Designing a helical minibinder for a Barstar family protein

This site on a Barstar family protein poses a problem of mixed chemistry. Aromatic and aliphatic side chains lie along a helix and its neighbouring loops, with arginines among them. A binder has to cover the nonpolar surface while leaving charged and polar groups either a partner or access to water.

The target sequence is: MWAPYDSQGRAAWLDLTTRAWRVPTPRPDRSGGEYHLDGRFVTDVPGLHCAIAEALLGPGRYFGREWNAFKDCLCGGFGVAPPFTLTWHDSEVAHRALADVVEDPEGQLSYFEEIVQLLERRGVTVVLR

The starting binder, 78 residues long, is: SKEEKEREKELKRKAEQLYEVLVEVEEDLIRKGLDSLIDSLAKAWFKIMTIIMKEENFKDEKIERRIKKLKKRYKKLL

Co-folded model of the target and the binder:
Amino acid sequence: MWAPYDSQGRAAWLDLTTRAWRVPTPRPDRSGGEYHLDGRFVTDVPGLHCAIAEALLGPGRYFGREWNAFKDCLCGGFGVAPPFTLTWHDSEVAHRALADVVEDPEGQLSYFEEIVQLLERRGVTVVLR
Amino acid sequence: SKEEKEREKELKRKAEQLYEVLVEVEEDLIRKGLDSLIDSLAKAWFKIMTIIMKEENFKDEKIERRIKKLKKRYKKLL
């Protein structure tokens, strides 16, 4: 659904999913699962967050629209919490596309690399394919 | 049971929210000059919401009528 859009369309999709789901649910999170991310269309930051939510929770769901919200979702309350395994298929697409995108301008890592590092620090096993 | 009735009420409220959230985003898109995105986003959103409602095993005649009214609204905008 989100993949054919440019960055503005993908951001609008994230606005829909954010408004729909940003309030934490009282239901327990799932842990210990295995998830698969289709990386073929992860060509920008909005696309990365769309793809992560789709991989973990399914289409039309929410797992943060930007860095800080994504960090918060990993703390729990949004349906999935570490530990879990994430297999990121075609991860080189995002690695290349986001190579010049930075979250921390004083850091050494690209946005893609920071997302992977954060996941691993929070107990996610990331398998890059 | 009481727990099942509480879950059903929560799902009904969520289902109503999901379809109305599009109206909020439509207003924002118009303000940003991005109204060309509205028709395609509405089609995609209704398709996803149908999938989510099926996954939650949620059916309610009043909610289905409300969903139909919202779809009619956006069909006329198409």

All structures and outcomes here come from computation, and none was measured.

At the start, the binder's first helix lays Val21 and Val25 against target Leu16 and offers Glu24 and Asp28 to target Arg19. Its second helix gathers Leu41, Ala44, Trp45 and Ile48 around target Trp13. Each round applies replacements to the best design so far, initially this starting binder.

Round 1 makes E24Y and A44W, and the variant is predicted to associate far less readily than the starting binder. Binder Glu24 originally forms a salt bridge with target Arg19, while Ala44 fits against target Met1 and Trp13. The variant cannot be placed reliably. A large indole may crowd the space around a former methyl group, but its effect is not separable from the lost charge. Neither replacement is kept.

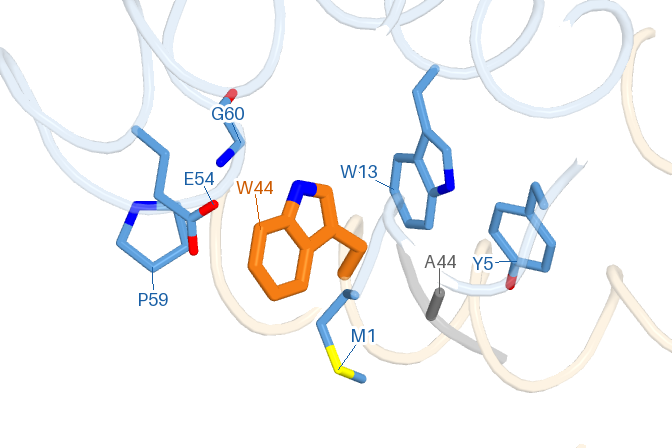
A44W near target Met1, Tyr5 and Trp13, with the old side chain in gray, the new one in orange and target residues in blue. Dashes in these pictures mark polar contacts in a single prediction; the discussion ignores those that don't recur across predictions.

Round 2 examines E56W. Predicted binding is greatly diminished, and the replacement is dropped. Glu56, on the binder's second helix, pairs with target Arg27 and Arg61. Tryptophan cannot balance those charges, which is a plausible cause, although the variant's position is too uncertain to show new contacts.

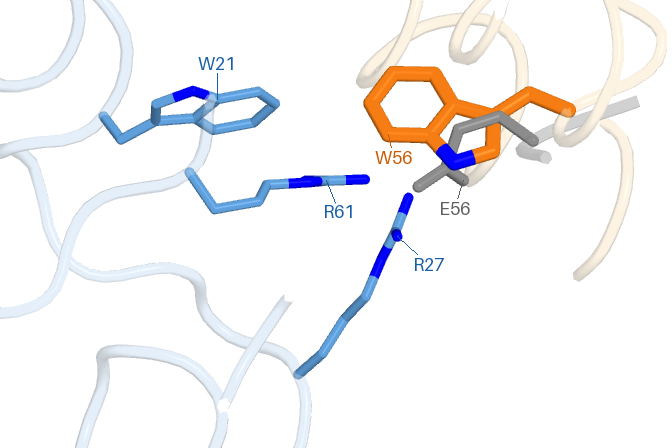
E56W laid onto the earlier design's pose, beside target Trp21, Arg27 and Arg61.

Once I52M is made in round 3, the modelled interaction is severely undermined. Binder Ile52 rests against target Trp21 and Arg61, whereas the methionine variant yields no dependable arrangement. Both side chains are nonpolar and similar in size, so the contacts do not explain so large a loss. Ile52 stays.

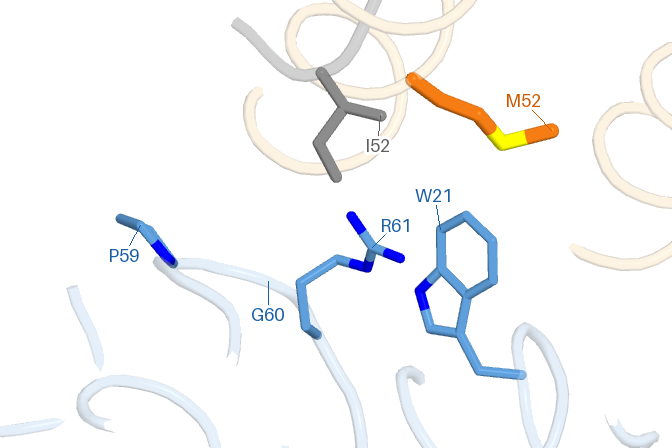
I52M among target Trp21, Pro59, Gly60 and Arg61.

The round 4 variant, with K14L and E56V, is expected to associate much less readily than the best design so far. Binder Lys14 lies on target Trp21 and hydrogen bonds to the backbone of target Ala20. Leucine cannot supply that bond, nor can valine supply the salt bridges of binder Glu56. Either loss could matter, but no trustworthy complex emerges, and the pair is discarded.

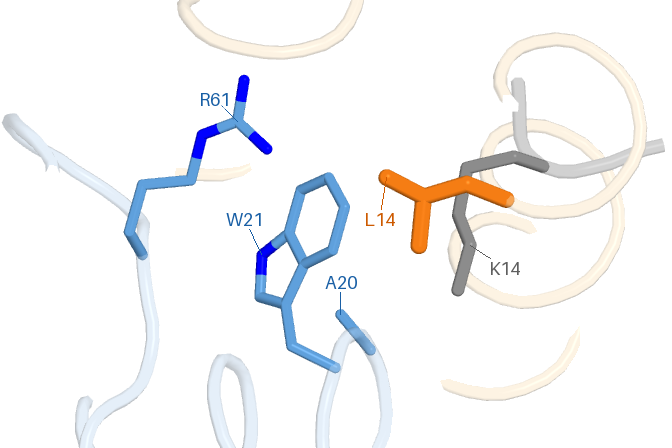
K14L superimposed on the earlier design's pose, with target Ala20, Trp21 and Arg61.

Round 5 tests L37I with I52Q. Computed binding is diminished. Binder Leu37 sits against target Gly9, which isoleucine only grazes. Gln52 retains contact with target Trp21 and Arg61 and adds a hydrogen bond to the backbone of target Pro59. Elsewhere, binder Leu34 reaches target Gln8 and binder Leu18 leaves target Ala20. The new bond apparently fails to repay looser packing or the burial of a polar group, and neither replacement is retained.

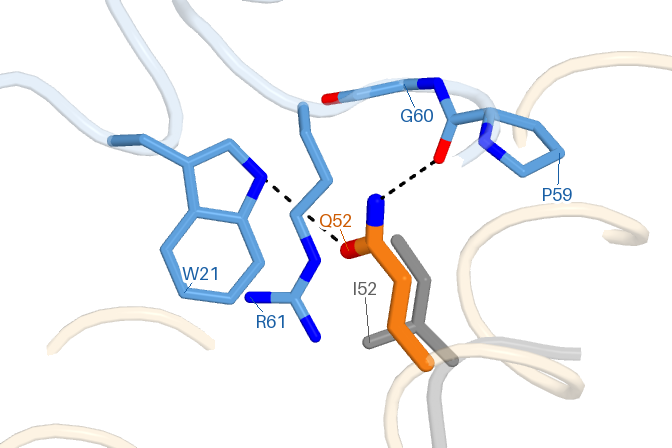
I52Q with target Trp21, Pro59, Gly60 and Arg61.

With L41W and E56W in round 6, the predicted interaction is badly undermined. Binder Leu41 nestles against target Tyr5 and Trp13, and its backbone hydrogen bonds to that tyrosine. Where the tryptophans would lie is unresolved. Since E56W alone already causes a large predicted loss, this rejected pair says little about position 41.

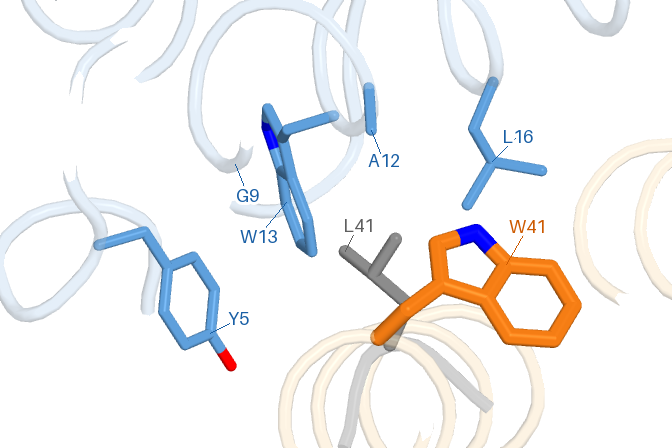
L41W beside target Tyr5, Ala12, Trp13 and Leu16.

Round 7 combines L37I and S40Q, giving a variant predicted to associate far less readily. Binder Ser40 hydrogen bonds to target Tyr5 through both side chain and backbone, one helical turn from where binder Leu37 meets target Gly9. A longer amide and a differently branched neighbour may disturb this close approach, though there is no reliable structure to confirm it. Both are set aside.

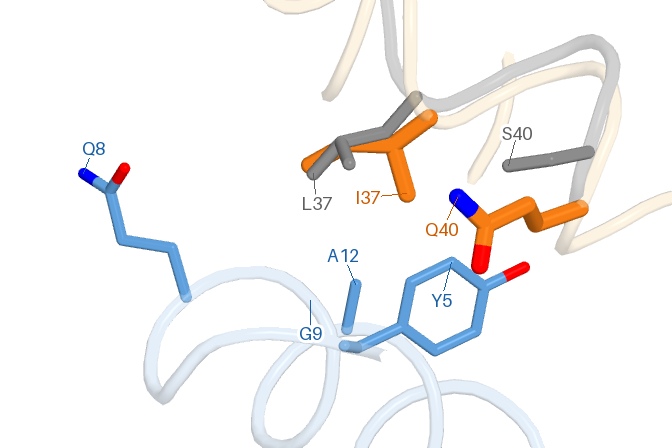
S40Q and L37I laid onto the earlier design's pose, near target Tyr5, Gln8, Gly9 and Ala12.

In round 8, K47L is examined, and modelled binding is diminished. Binder Lys47 leans on target Met1. Leucine might seem a natural partner for methionine, yet the variant has no well-defined placement. The reach or charge of lysine may be useful here, and it stays.

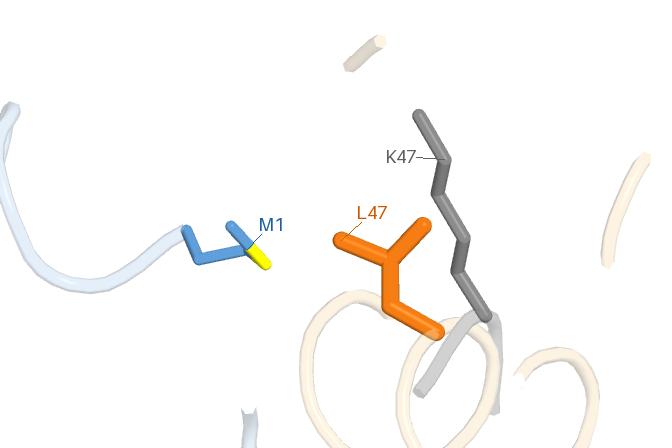
K47L next to target Met1.

Once A44D and I52F are made in round 9, the predicted interaction is greatly strengthened. Binder Asp44 keeps alanine's contacts with target Met1 and Trp13 and adds a hydrogen bond to target Tyr5, which loses its bond to the side chain of binder Ser40. Phe52 lies against target Trp21 but gives up isoleucine's contact with Arg61. Binder Val25 also reaches target Arg19, and binder Leu41 reaches target Ala12. A carboxylate is a good acceptor for a tyrosine hydroxyl, and a phenyl ring offers a broad nonpolar face, so either replacement or both could be responsible. This variant becomes the best design so far.

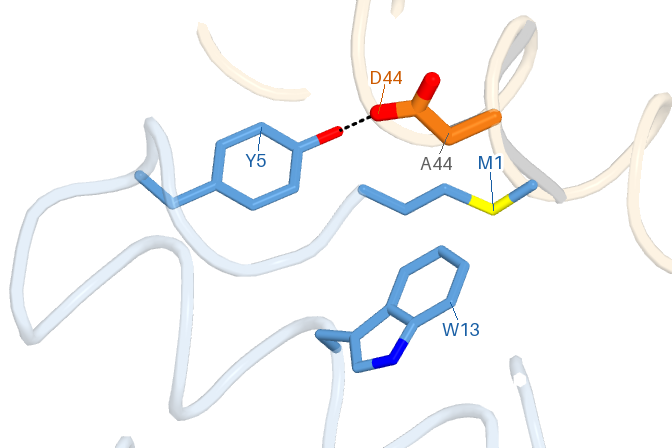
A44D with target Met1, Tyr5 and Trp13.

The K47R variant of round 10 is computed to associate about as readily as the best design so far. Arginine rests on target Met1 just as lysine does. Together with the leucine result, this suggests that a long, positively charged side chain suits the position. With no clear gain, Lys47 remains.

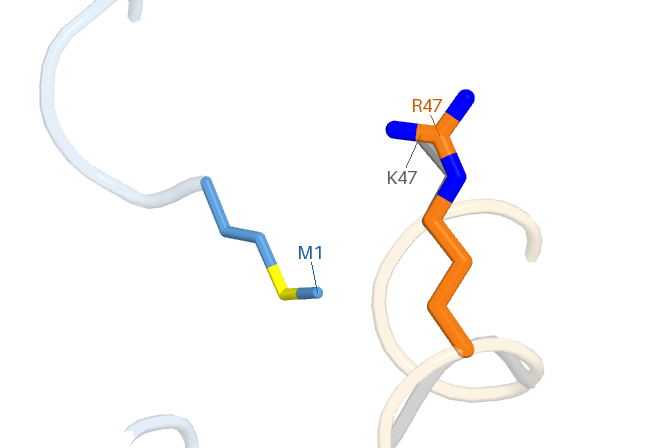
K47R beside target Met1.

Round 11 examines K59P. Predicted binding is greatly enhanced. Position 59 lies in a binder loop, where neither lysine nor proline makes a lasting contact with the target. The changes appear on the binder's first helix. Lys14 leaves target Ala20 and Trp21 to lie against Val23 and hydrogen bond to Thr25, while binder Gln17 trades its bond to the backbone of target Arg19 for contact with the same valine. Proline restricts backbone rotation and may help set the arrangement of the helices, but the contacts do not establish that mechanism. K59P is carried forward with A44D and I52F.

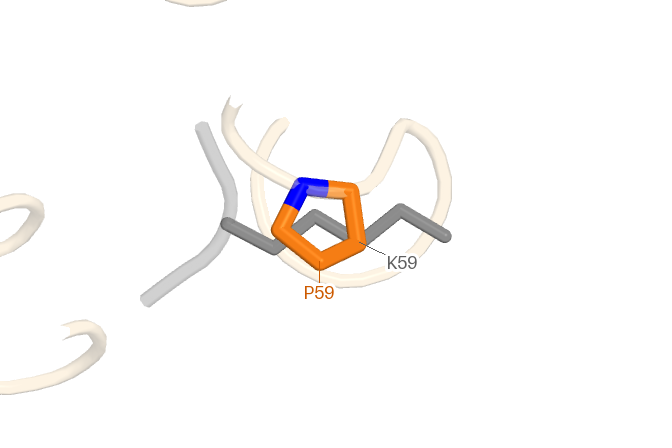
K59P in the binder loop, with no target residue close enough to be drawn.

After V21I and F52M in round 12, the modelled interaction is roughly preserved. Binder Ile21 covers target Leu16, Arg19 and Ala20 as valine does. Binder Phe52 by now lies against target Pro24, Gly60 and Arg61, and methionine keeps the proline and glycine contacts. Methionine is costly in round 3 but tolerated in this combination, so its effect seems to depend on its surroundings. The pair is not adopted.

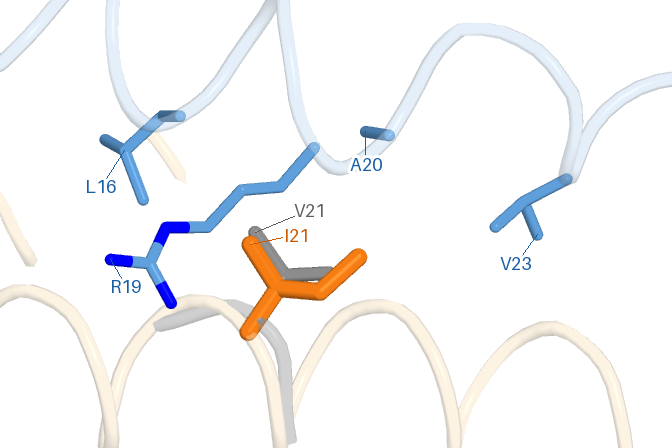
V21I among target Leu16, Arg19, Ala20 and Val23.

Round 13 makes E24D, and the variant is expected to associate about as readily as before. The shorter acid scarcely reaches target Arg19, and the salt bridge is lost. That bridge appears dispensable, perhaps because binder Asp28 also pairs with the arginine. Glu24 is left in place.

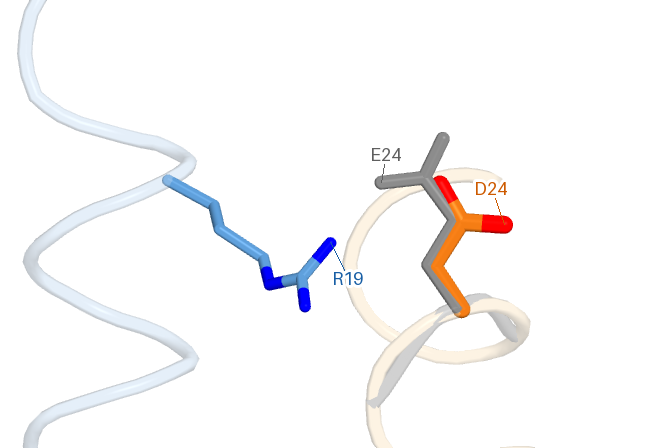
E24D near target Arg19.

Round 14 tests L34Y, which leaves predicted binding essentially unaffected. In this binder loop, tyrosine keeps leucine's contact with target Gln8 and adds a hydrogen bond to it. Meanwhile, binder Leu41 loses contact with target Trp13, and binder Glu56 with target Pro24. These changes may cancel, or the new bond may be worth little in competition with water. Leu34 stays.

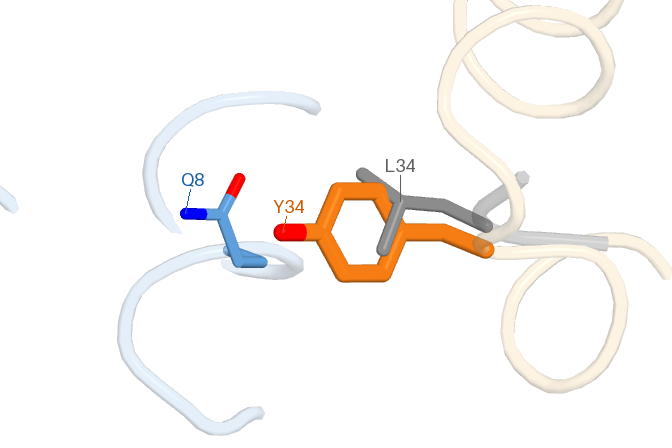
L34Y beside target Gln8.

Once L41W and F52E are made in round 15, the computed interaction is severely undermined. Binder Leu41 fits among target Tyr5, Ala12, Trp13 and Leu16. Tryptophan gains target Gly9 but loses Trp13, and the backbone hydrogen bonds from binder positions 40 and 41 to target Tyr5 disappear. Binder Glu52 keeps target Pro24 and forms a salt bridge with Arg61, but leaves Gly60. Excess bulk at 41 or charge on a partly nonpolar patch at 52 could outweigh the new bridge. Both are rejected.

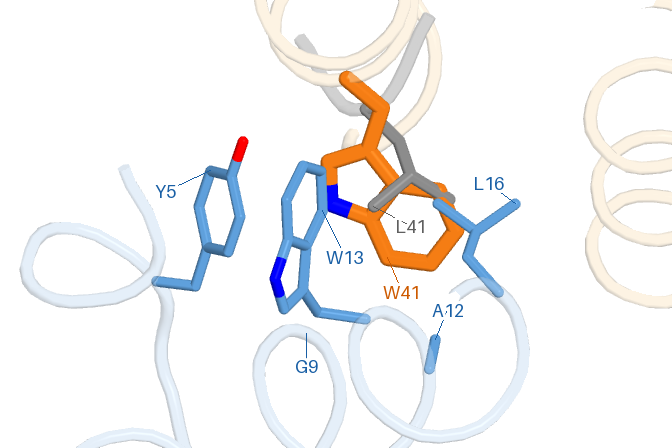
L41W among target Tyr5, Gly9, Ala12, Trp13 and Leu16.

The L18Y variant of round 16 is predicted to associate about as readily as the best design so far. Binder Leu18 touches target Val23, and tyrosine extends that coverage to Ala20 and Pro24. Binder Lys14 gains a hydrogen bond to the backbone of target Val23, while binder Glu56 loses target Pro24. The wider footprint brings no evident benefit, so Leu18 is retained.

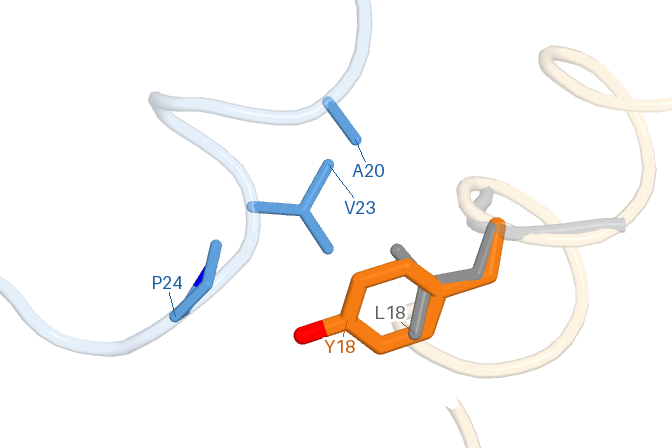
L18Y with target Ala20, Val23 and Pro24.

In round 17, D44E is examined, and modelled binding is largely unaffected. Glutamate still lies against target Met1 and Trp13 but lacks the hydrogen bond to target Tyr5, which binder Ser40 takes up again. Binder Leu37 shifts from target Gln8 to Tyr5, and binder Leu41 loses target Trp13. The tyrosine seems to accept either hydrogen-bond partner, a reason not to attribute the gain in round 9 to that bond alone. Asp44 is kept.

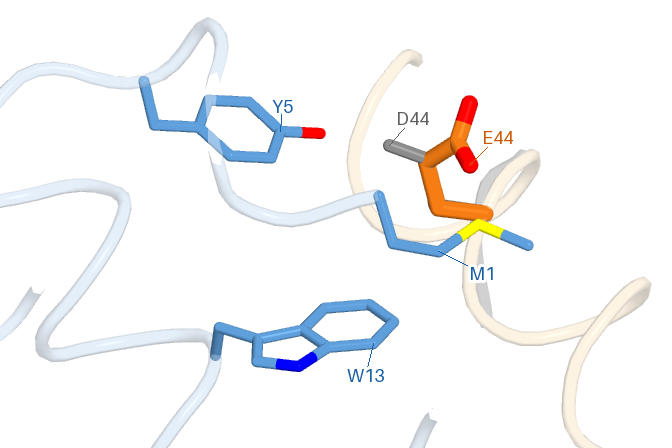
D44E near target Met1, Tyr5 and Trp13.

With E24A and L34V in round 18, the predicted interaction is more or less preserved. Binder Ala24 has only a glancing contact with target Arg19, Val34 still meets target Gln8, and Leu41 slips off target Trp13. As in round 13, the salt bridge from position 24 appears to contribute little. Neither replacement is taken up.

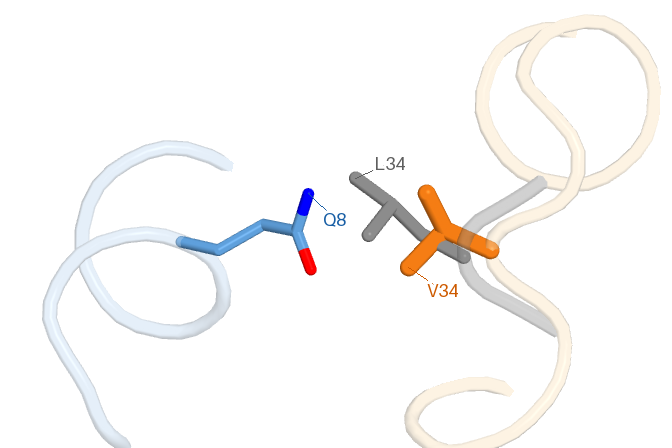
L34V next to target Gln8.

Round 19 combines K14N and F52P, and the variant is computed to associate far less readily. Binder Asn14 touches target Val23 but lacks lysine's hydrogen bond to Thr25. Pro52 abandons target Pro24, Gly60 and Arg61. Other contacts shift too: binder Asp44 leaves target Trp13, binder Val25 leaves target Arg19, and binder Met49 meets target Gly60. Proline has no backbone amide hydrogen and may distort the second helix, although its share of the loss is not isolated. The pair is discarded.

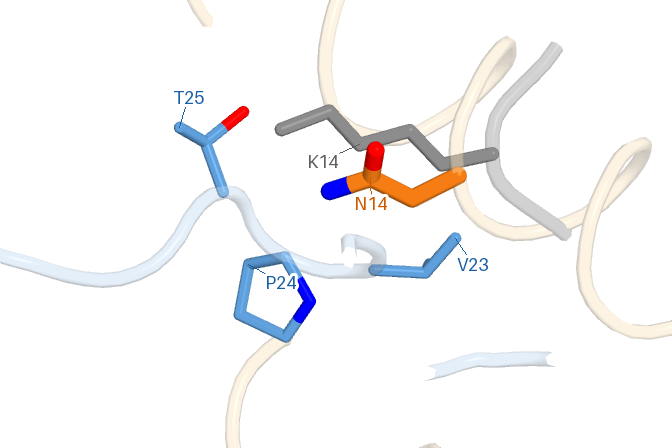
K14N beside target Val23, Pro24 and Thr25.

The best design overall is that of round 11, which carries A44D, I52F and K59P. It is predicted to bind far better than the starting binder, with a confidently modelled interface.

Its sequence is: SKEEKEREKELKRKAEQLYEVLVEVEEDLIRKGLDSLIDSLAKDWFKIMTIFMKEENFPDEKIERRIKKLKKRYKKLL

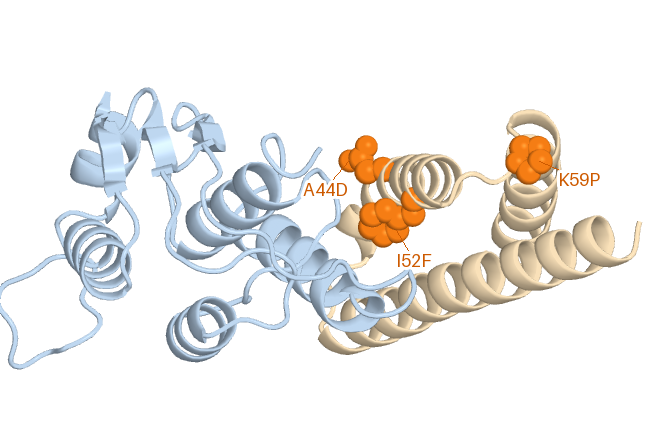
The whole final complex, with the target in pale blue, the binder in pale orange and side chains that differ from the start as orange spheres.

For this target, the predictions favor a nonpolar centre with polar partners around it. Binder Val21, Val25, Leu41, Trp45 and Ile48 cover the region of target Trp13, Leu16 and Ala20, though of these only positions 21 and 41 are varied. Near target Tyr5, the favored arrangement has leucine at binder position 37, a small serine at 40 and either acid at 44. By target Pro24 and Gly60, it has phenylalanine at 52, with methionine tolerated in one setting. Binder Lys14 and Glu56 hydrogen bond to target Thr25, while binder Glu55 pairs with target Arg27 and Arg61. The predictions also favor a long basic residue at 47 and proline in the loop at 59, despite its lack of steady target contact.

Binder positions 18, 24 and 34 allow some variation with little predicted effect. The models disfavor tryptophan at 56 and leucine at 47. On the less direct evidence of paired replacements, they also argue against tryptophan at 41 or 44, valine at 56, and a polar residue or proline at 52.